# Side-chain replacements in a nanobody against a Streptomyces acyltransferase

A phenylalanine on a helix near the end of the target chain was the most distinctive residue of this site, surrounded in the model by both loop and framework residues of the nanobody. The target was a Streptomyces acyltransferase, possibly a single domain of it. All structures and binding outcomes described here were predicted computationally, not measured.

Target sequence: MPSTEAPLRLTVAALMHLTGERQADLAAGLGLNQTQISRKQAGTTAWSLSDVDRLSAHYGIPVGDLLVGVKGAPGVVSCCPRRRFFLERDHER

Starting nanobody sequence: QLQLVESGGGLVQAGGSMRLSCAASRNITTYLVGWHRQAPGKQRELVAKILGGSTLYADSVKGRFTISRDNTKNTVYLQMNSLKVEDTAVYYCAALRVTYDEIYWGQGTQVTVSS

Predicted starting complex, target first:
Amino acid sequence: MPSTEAPLRLTVAALMHLTGERQADLAAGLGLNQTQISRKQAGTTAWSLSDVDRLSAHYGIPVGDLLVGVKGAPGVVSCCPRRRFFLERDHER
Amino acid sequence: QLQLVESGGGLVQAGGSMRLSCAASRNITTYLVGWHRQAPGKQRELVAKILGGSTLYADSVKGRFTISRDNTKNTVYLQMNSLKVEDTAVYYCAALRVTYDEIYWGQGTQVTVSS
């Protein structure tokens, strides 16, 4: 479980941040409930292969791209200046 | 390299409607695509973005603007309704390949809303 779960959790976190989805929104999109999303993102329950297929369908991103994970400087999710052009300011939500 | 070409801008009366198009040189299904705008003397701001089935809008355009995509044409649209003079700006299409931190911009299209 080491090689793909941590990159996947980071990628999902980055995608939710970029889209503005809350965990409940993602859960609805995947046919899951919020508690399941919370546990998968905390690492206490694994993202299954079928979950990755659902993520792929939800975001329109091929499975291979999801499993490769987010690229960038160390600290991956928080590092990427180009992604900032697509982020809302905190109080705009 | 990915190329983006905006079209559909022009002059429109306040209260009117206009649809912008962003045509991509290749498949952009896996990209986060956004429309940004920049009015004279102001900073560029995000207007709307789309990734897969998820969309998000700036508060100033919610209920008036709709972003959509047609993946068979590699095109993203911005339908703008109930246009206001303050919507006057150059509108830019941007595409971000999320997993690789690669961003591409179009040249921009002018939208002018007259009162």

Residues were numbered sequentially along each chain, without an antibody numbering scheme. In the starting complex, the phenylalanine, target F86, met binder L32, L46, K49, A94, L96 and I103. The binder's CDR2 loop lay along target T19, E21, H58 and Y59, while CDR3 reached target L15, L18, D65, R82 and R83. Each mutant was built on and compared with the running best, initially the starting design.

## The surface around target F86 and R83

Predicted affinity after V33→F in CDR1 stood below that of the running best. The valine had only grazed target F86, and the mutant could not be placed reliably on the target. An aromatic ring may have been too bulky for this position.

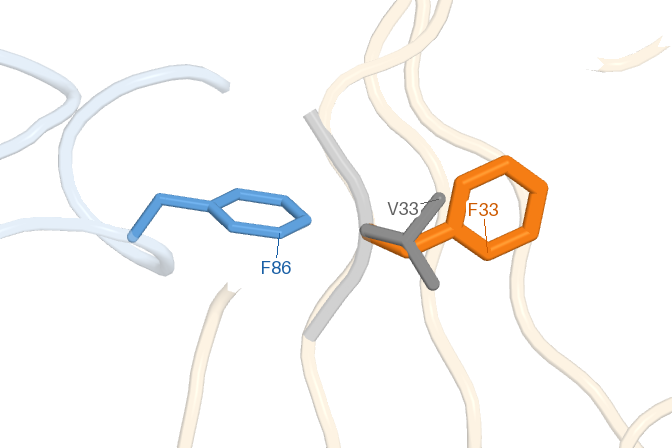
Binder V33→F is shown beside target F86, with the old side chain in gray, the new one in orange and the target in blue. Throughout, dashed lines are the polar contacts of just the one model drawn; only those that persist from model to model count as bonds in the text.

The CDR3 replacement V98→Q was predicted to make a worse binder. Valine had rested against target L15 and L18, its backbone hydrogen-bonded to target R83. Glutamine gave no dependable complex, perhaps because a long, polar side chain was a poor partner for the leucines.

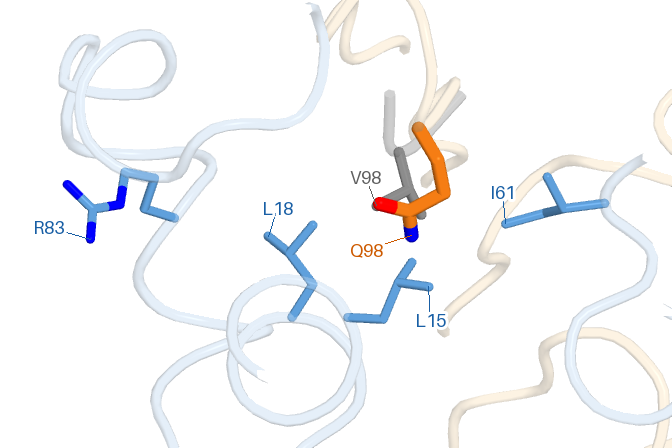
Binder V98→Q is shown with target L15, L18, I61 and R83.

Carrying D101→T in CDR3, the binder formed a weaker modelled interaction than the running best. Aspartate had lain against target C80, R82 and R83, with a backbone hydrogen bond to R82. The mutant's position was uncertain, but removing a negative charge beside these arginines was a plausible cause.

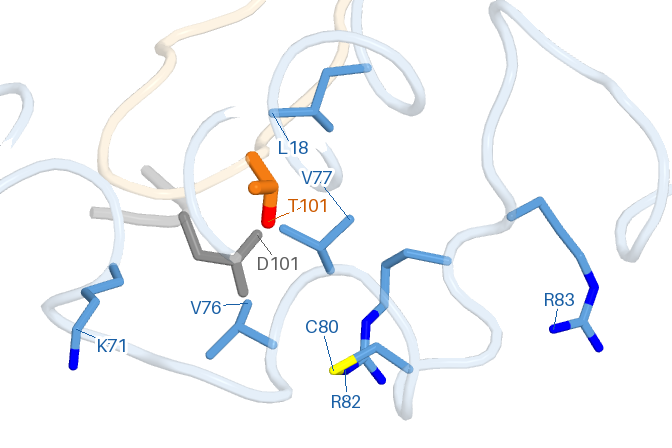
Binder D101→T is shown with nearby target residues, including C80, R82 and R83.

L96→D in CDR3, when compared with the running best, produced looser predicted binding. Leucine had fitted among target L18, R83 and F86, whereas aspartate yielded no well-defined arrangement. The cost of burying a carboxylate probably outweighed any attraction to the arginine.

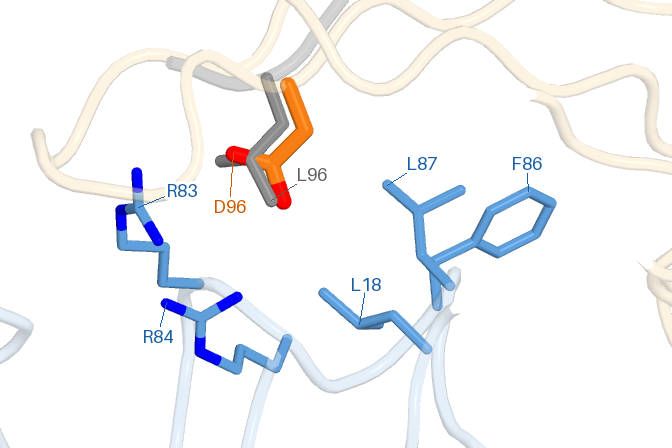
Binder L96→D is shown among target L18, R83, R84, F86 and L87.

The I103→P mutant was expected to bind less tightly than the running best. This CDR3 isoleucine had covered parts of target R82, F85 and F86, and no reliable contacts could be assigned to its replacement. Proline may have both reduced the nonpolar surface and distorted the backbone at the base of the loop.

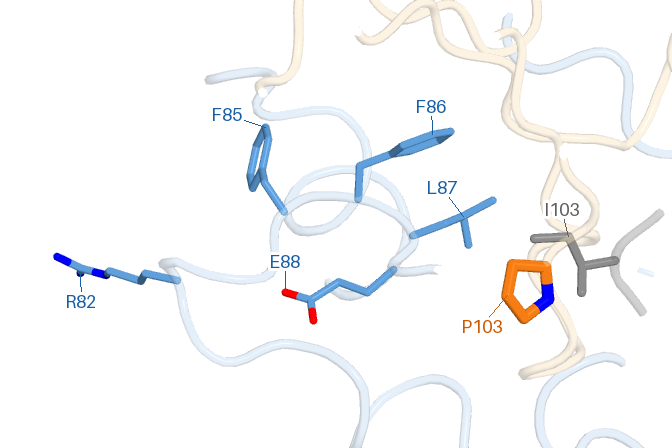
Binder I103→P is shown with target R82 and F85 through E88.

## Polar contacts of CDR2 and CDR3

For K49→W in CDR2, the computed binding outlook was negative. Lysine had hydrogen-bonded to the backbones of target L18 and F86 while leaning on T19 and F86. The mutant had no convincing binding mode, presumably because a rigid indole could not reproduce the reach and hydrogen bonding of a slender, amine-tipped chain.

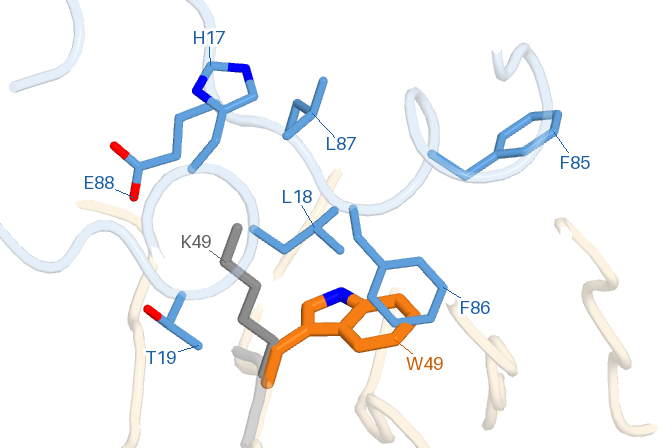
Binder K49→W is laid onto the earlier design's pose, near target residues including L18, T19 and F86.

After S54→G in CDR2, modelled affinity fell below that of the running best. Serine had touched target T19 and E21 and hydrogen-bonded to the latter, while the glycine mutant could not be positioned with confidence. Loss of the hydroxyl, a more flexible loop, or both could have been responsible.

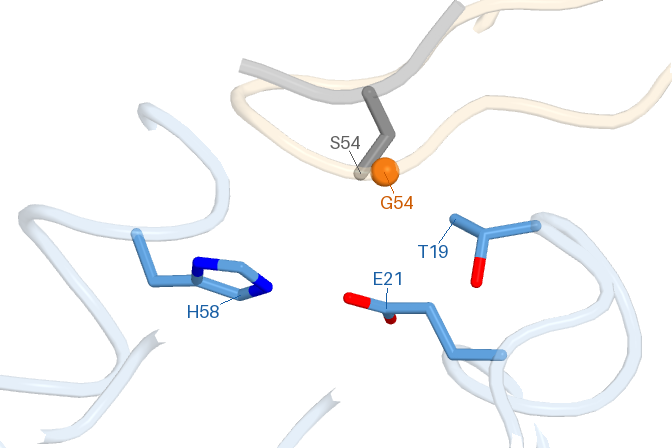
Binder S54→G is shown with target T19, E21 and H58.

D101→I in CDR3 was predicted to give a poorer binder. Aspartate's contacts with target C80, R82 and R83 gave way to an ill-defined complex. As with threonine, an uncharged, β-branched side chain seemed unsuited to this basic patch.

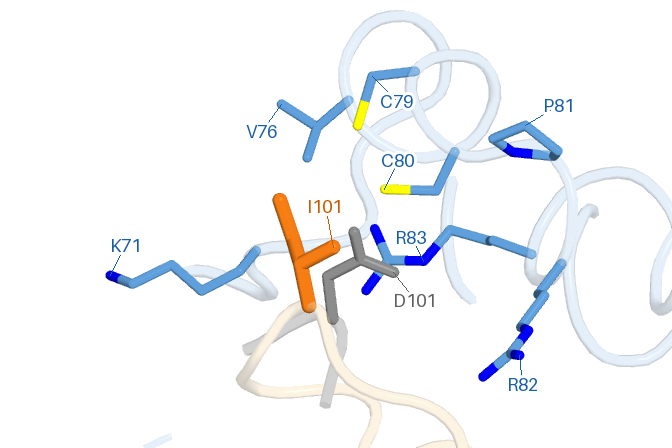
Binder D101→I is shown with target K71, V76 and C79 through R83.

With D101→Y, the binder's computed interaction was weaker than that of the running best. No trustworthy placement emerged to compare with that of aspartate beside target R82 and R83. Aromatic rings can stack on arginine, but that possibility apparently did not compensate for losing the small acidic group.

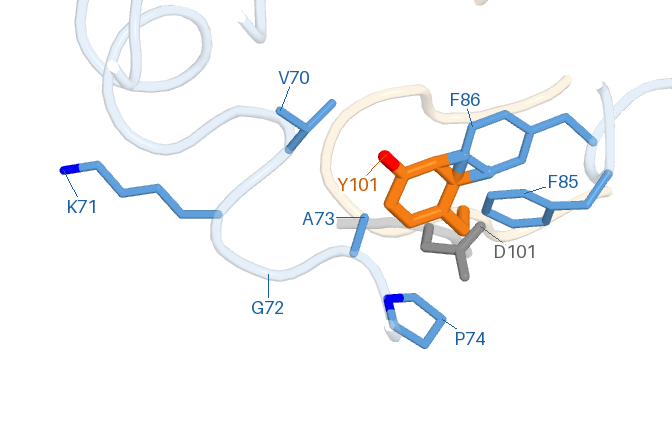
Binder D101→Y is shown with target V70 through P74, F85 and F86.

G52→A in CDR2 loosened predicted binding relative to the running best. Glycine had formed a main-chain hydrogen bond with the backbone of target Y59, and adding a methyl group left the binding geometry unresolved. So close an approach may have required glycine's small size or its unusual backbone angles.

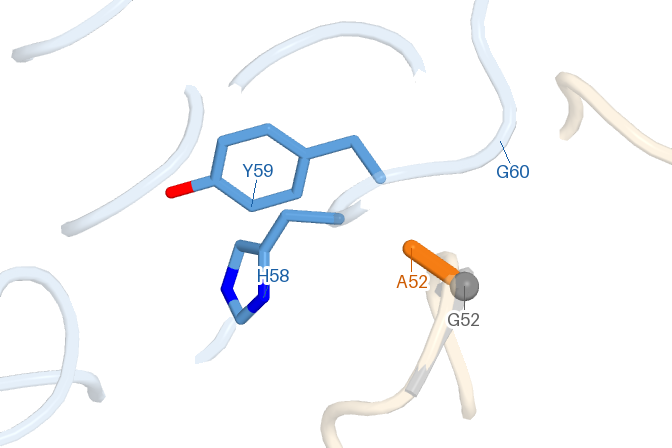
Binder G52→A is laid onto the earlier design's pose beside target H58, Y59 and G60.

The D101→P mutant was expected to hold the target less tightly than the running best. Aspartate's backbone had hydrogen-bonded to target R82, whereas the mutant's contacts could not be established. Proline lacks an amide hydrogen and restricts the loop, although charge loss, common to all the replacements here, offered the simpler interpretation.

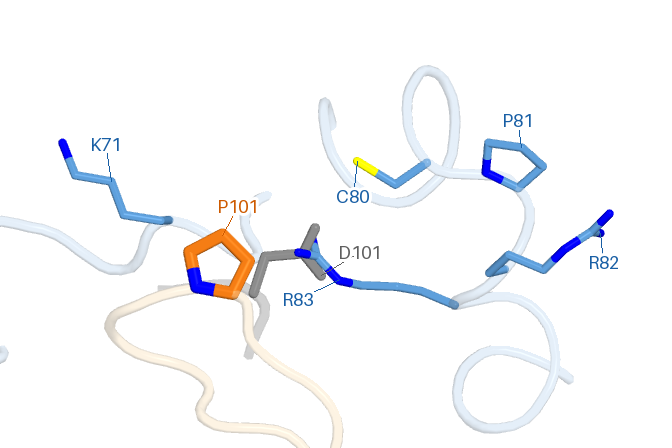
Binder D101→P is shown with target K71 and C80 through R83.

## CDR3 near target D65

The predicted binding outlook for T99→L was positive, and this mutant became the running best. Leucine kept threonine's contact with target D65 and its main-chain hydrogen bond with K71, and also reached target G69 and V70. The longer nonpolar side chain appeared to cover surface that threonine had left open.

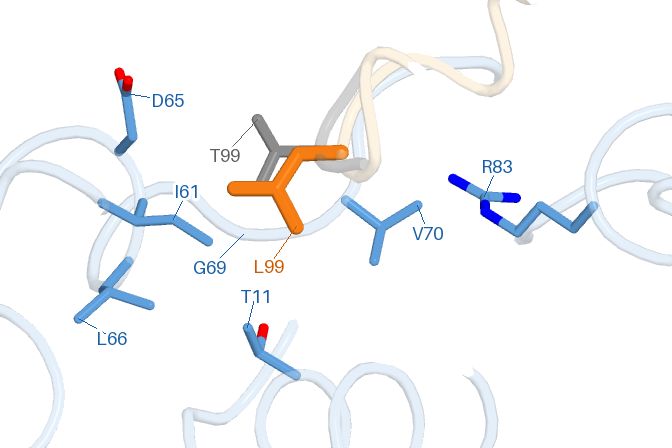
Binder T99→L is shown with target residues including D65, G69 and V70.

Computed affinity after L99→V stood below that of the running best, so leucine was retained. Valine still touched target D65 and G69 but lost V70, and its backbone hydrogen-bonded to R83 instead of K71. Binder L96 exchanged target L18 for R82, binder Y100 gained a hydrogen bond to target D65, and binder L56 left target E88. The shorter, β-branched residue may have seated the loop less favorably.

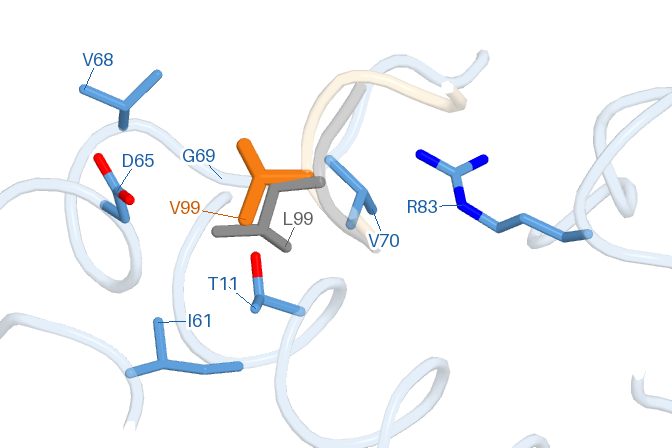
Binder L99→V is shown with target residues including D65, G69, V70 and R83.

R97→S was predicted to make a better binder and was carried forward with L99. Neither arginine nor serine made a persistent target contact. Elsewhere, binder L96 traded target L18 for R82, binder L56 lost target E88, and binder L99 lost target V70. These changes did not explain the gain, although removing a positive charge near an arginine-rich target helix might have reduced repulsion.

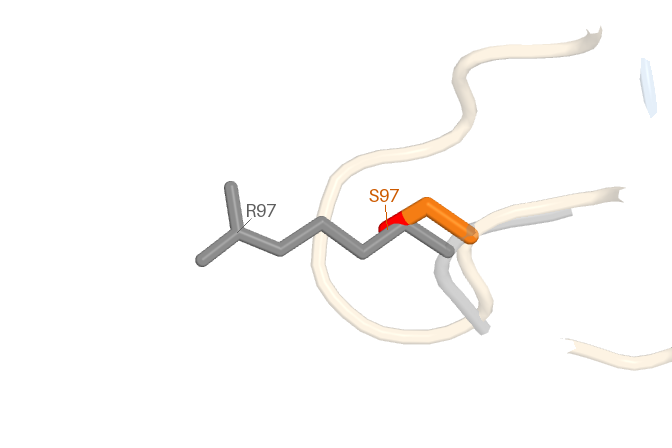
Binder R97→S is shown with no target residue close enough to be drawn.

## The helices bearing target H58 and L18

Carrying G53→R in CDR2, the binder formed a stronger predicted interaction than the running best, and the replacement was kept alongside S97 and L99. The main-chain hydrogen bond with target H58 persisted, and arginine added a contact with target A57. No salt bridge appeared at this position, suggesting a benefit from extra packing or a less flexible loop.

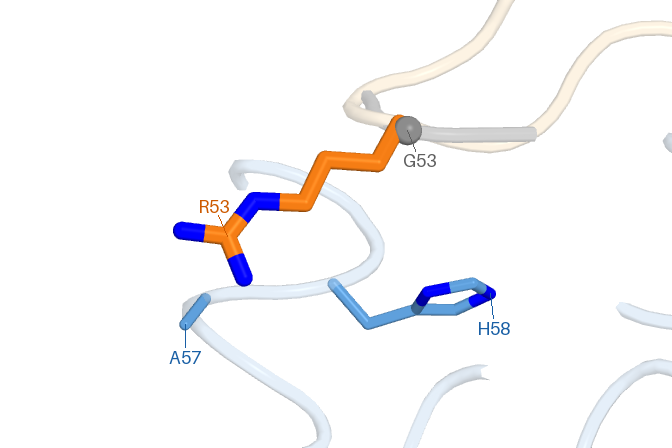
Binder G53→R is shown with target A57 and H58.

L51→I in CDR2, compared with the running best, produced far looser predicted binding. Leucine had spanned target T19 and Y59, but isoleucine touched only Y59. Binder S54 also lost target T19, binder V98 lost its backbone hydrogen bond to target R83, and binder D101 lost target C80, although framework H36 gained contact with target F85. Moving the branch point closer to the backbone seemed to disturb the fit well beyond CDR2.

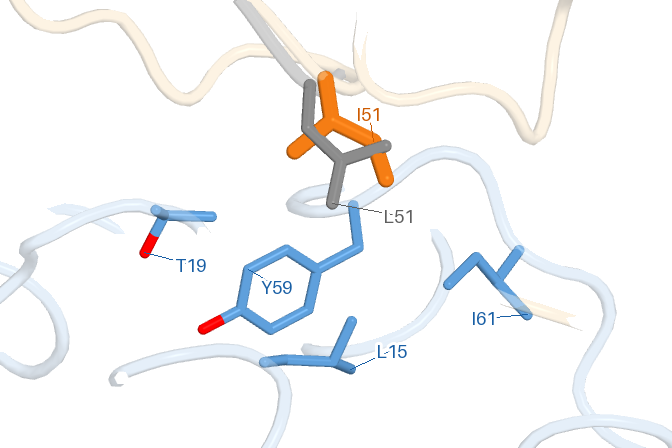
Binder L51→I is shown with target L15, T19, Y59 and I61.

The V98→Y mutant in CDR3 was expected to bind less tightly than the running best. Tyrosine preserved valine's contact with target L18 and its backbone hydrogen bond to R83, while adding packing against target T11, A14, L15 and R83. The broader contact did not account for the outcome. Together with the glutamine result, it suggested that a larger, partly polar side chain carried a cost in strain or lost hydration here.

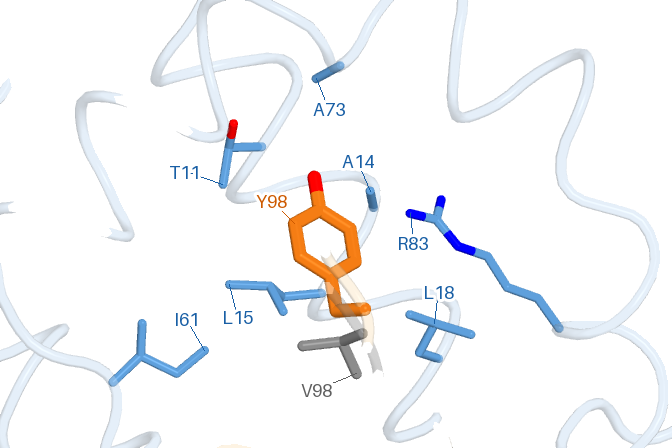
Binder V98→Y is shown with target residues including T11, A14, L15, L18 and R83.

## The whole interface

The best design overall combined G53→R, R97→S and T99→L. It was predicted to bind far better than the starting design, and its interface was modelled with confidence.

Final nanobody sequence: QLQLVESGGGLVQAGGSMRLSCAASRNITTYLVGWHRQAPGKQRELVAKILGRSTLYADSVKGRFTISRDNTKNTVYLQMNSLKVEDTAVYYCAALSVLYDEIYWGQGTQVTVSS

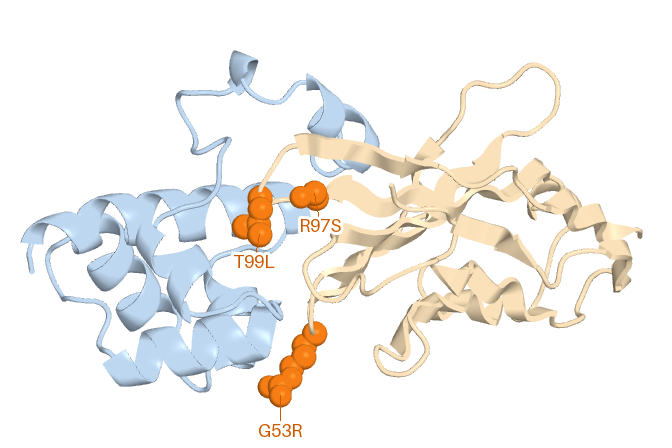
The final complex is shown with the target in pale blue, the binder in pale orange and the side chains that differ from the start as orange spheres.

The predictions favored a largely nonpolar binder surface around target L18, F85 and F86, supplied by L32, L46, A94, L96, V98, I103 and W105. Leucine was preferred to aspartate at 96, isoleucine to proline at 103, and compact valine to larger residues at 33 and 98. Polar anchors accompanied this surface in the final model. Binder K49 and H36 hydrogen-bonded to the target backbone, binder S54 hydrogen-bonded to target E21, and binder D101, preferred to every alternative tried, formed a salt bridge with target R82.

Along target A57 to Y59, the predictions favored a CDR2 with leucine at 51, glycine at 52 and arginine at 53. In CDR3 they favored leucine at 99, beside target D65, and serine over arginine at 97, despite its lack of steady contact. They disfavored removing the acid at binder position 101 or the hydroxyl at 54, putting tryptophan in place of the lysine at 49, and, by a large margin, exchanging the leucine at 51 for its β-branched isomer.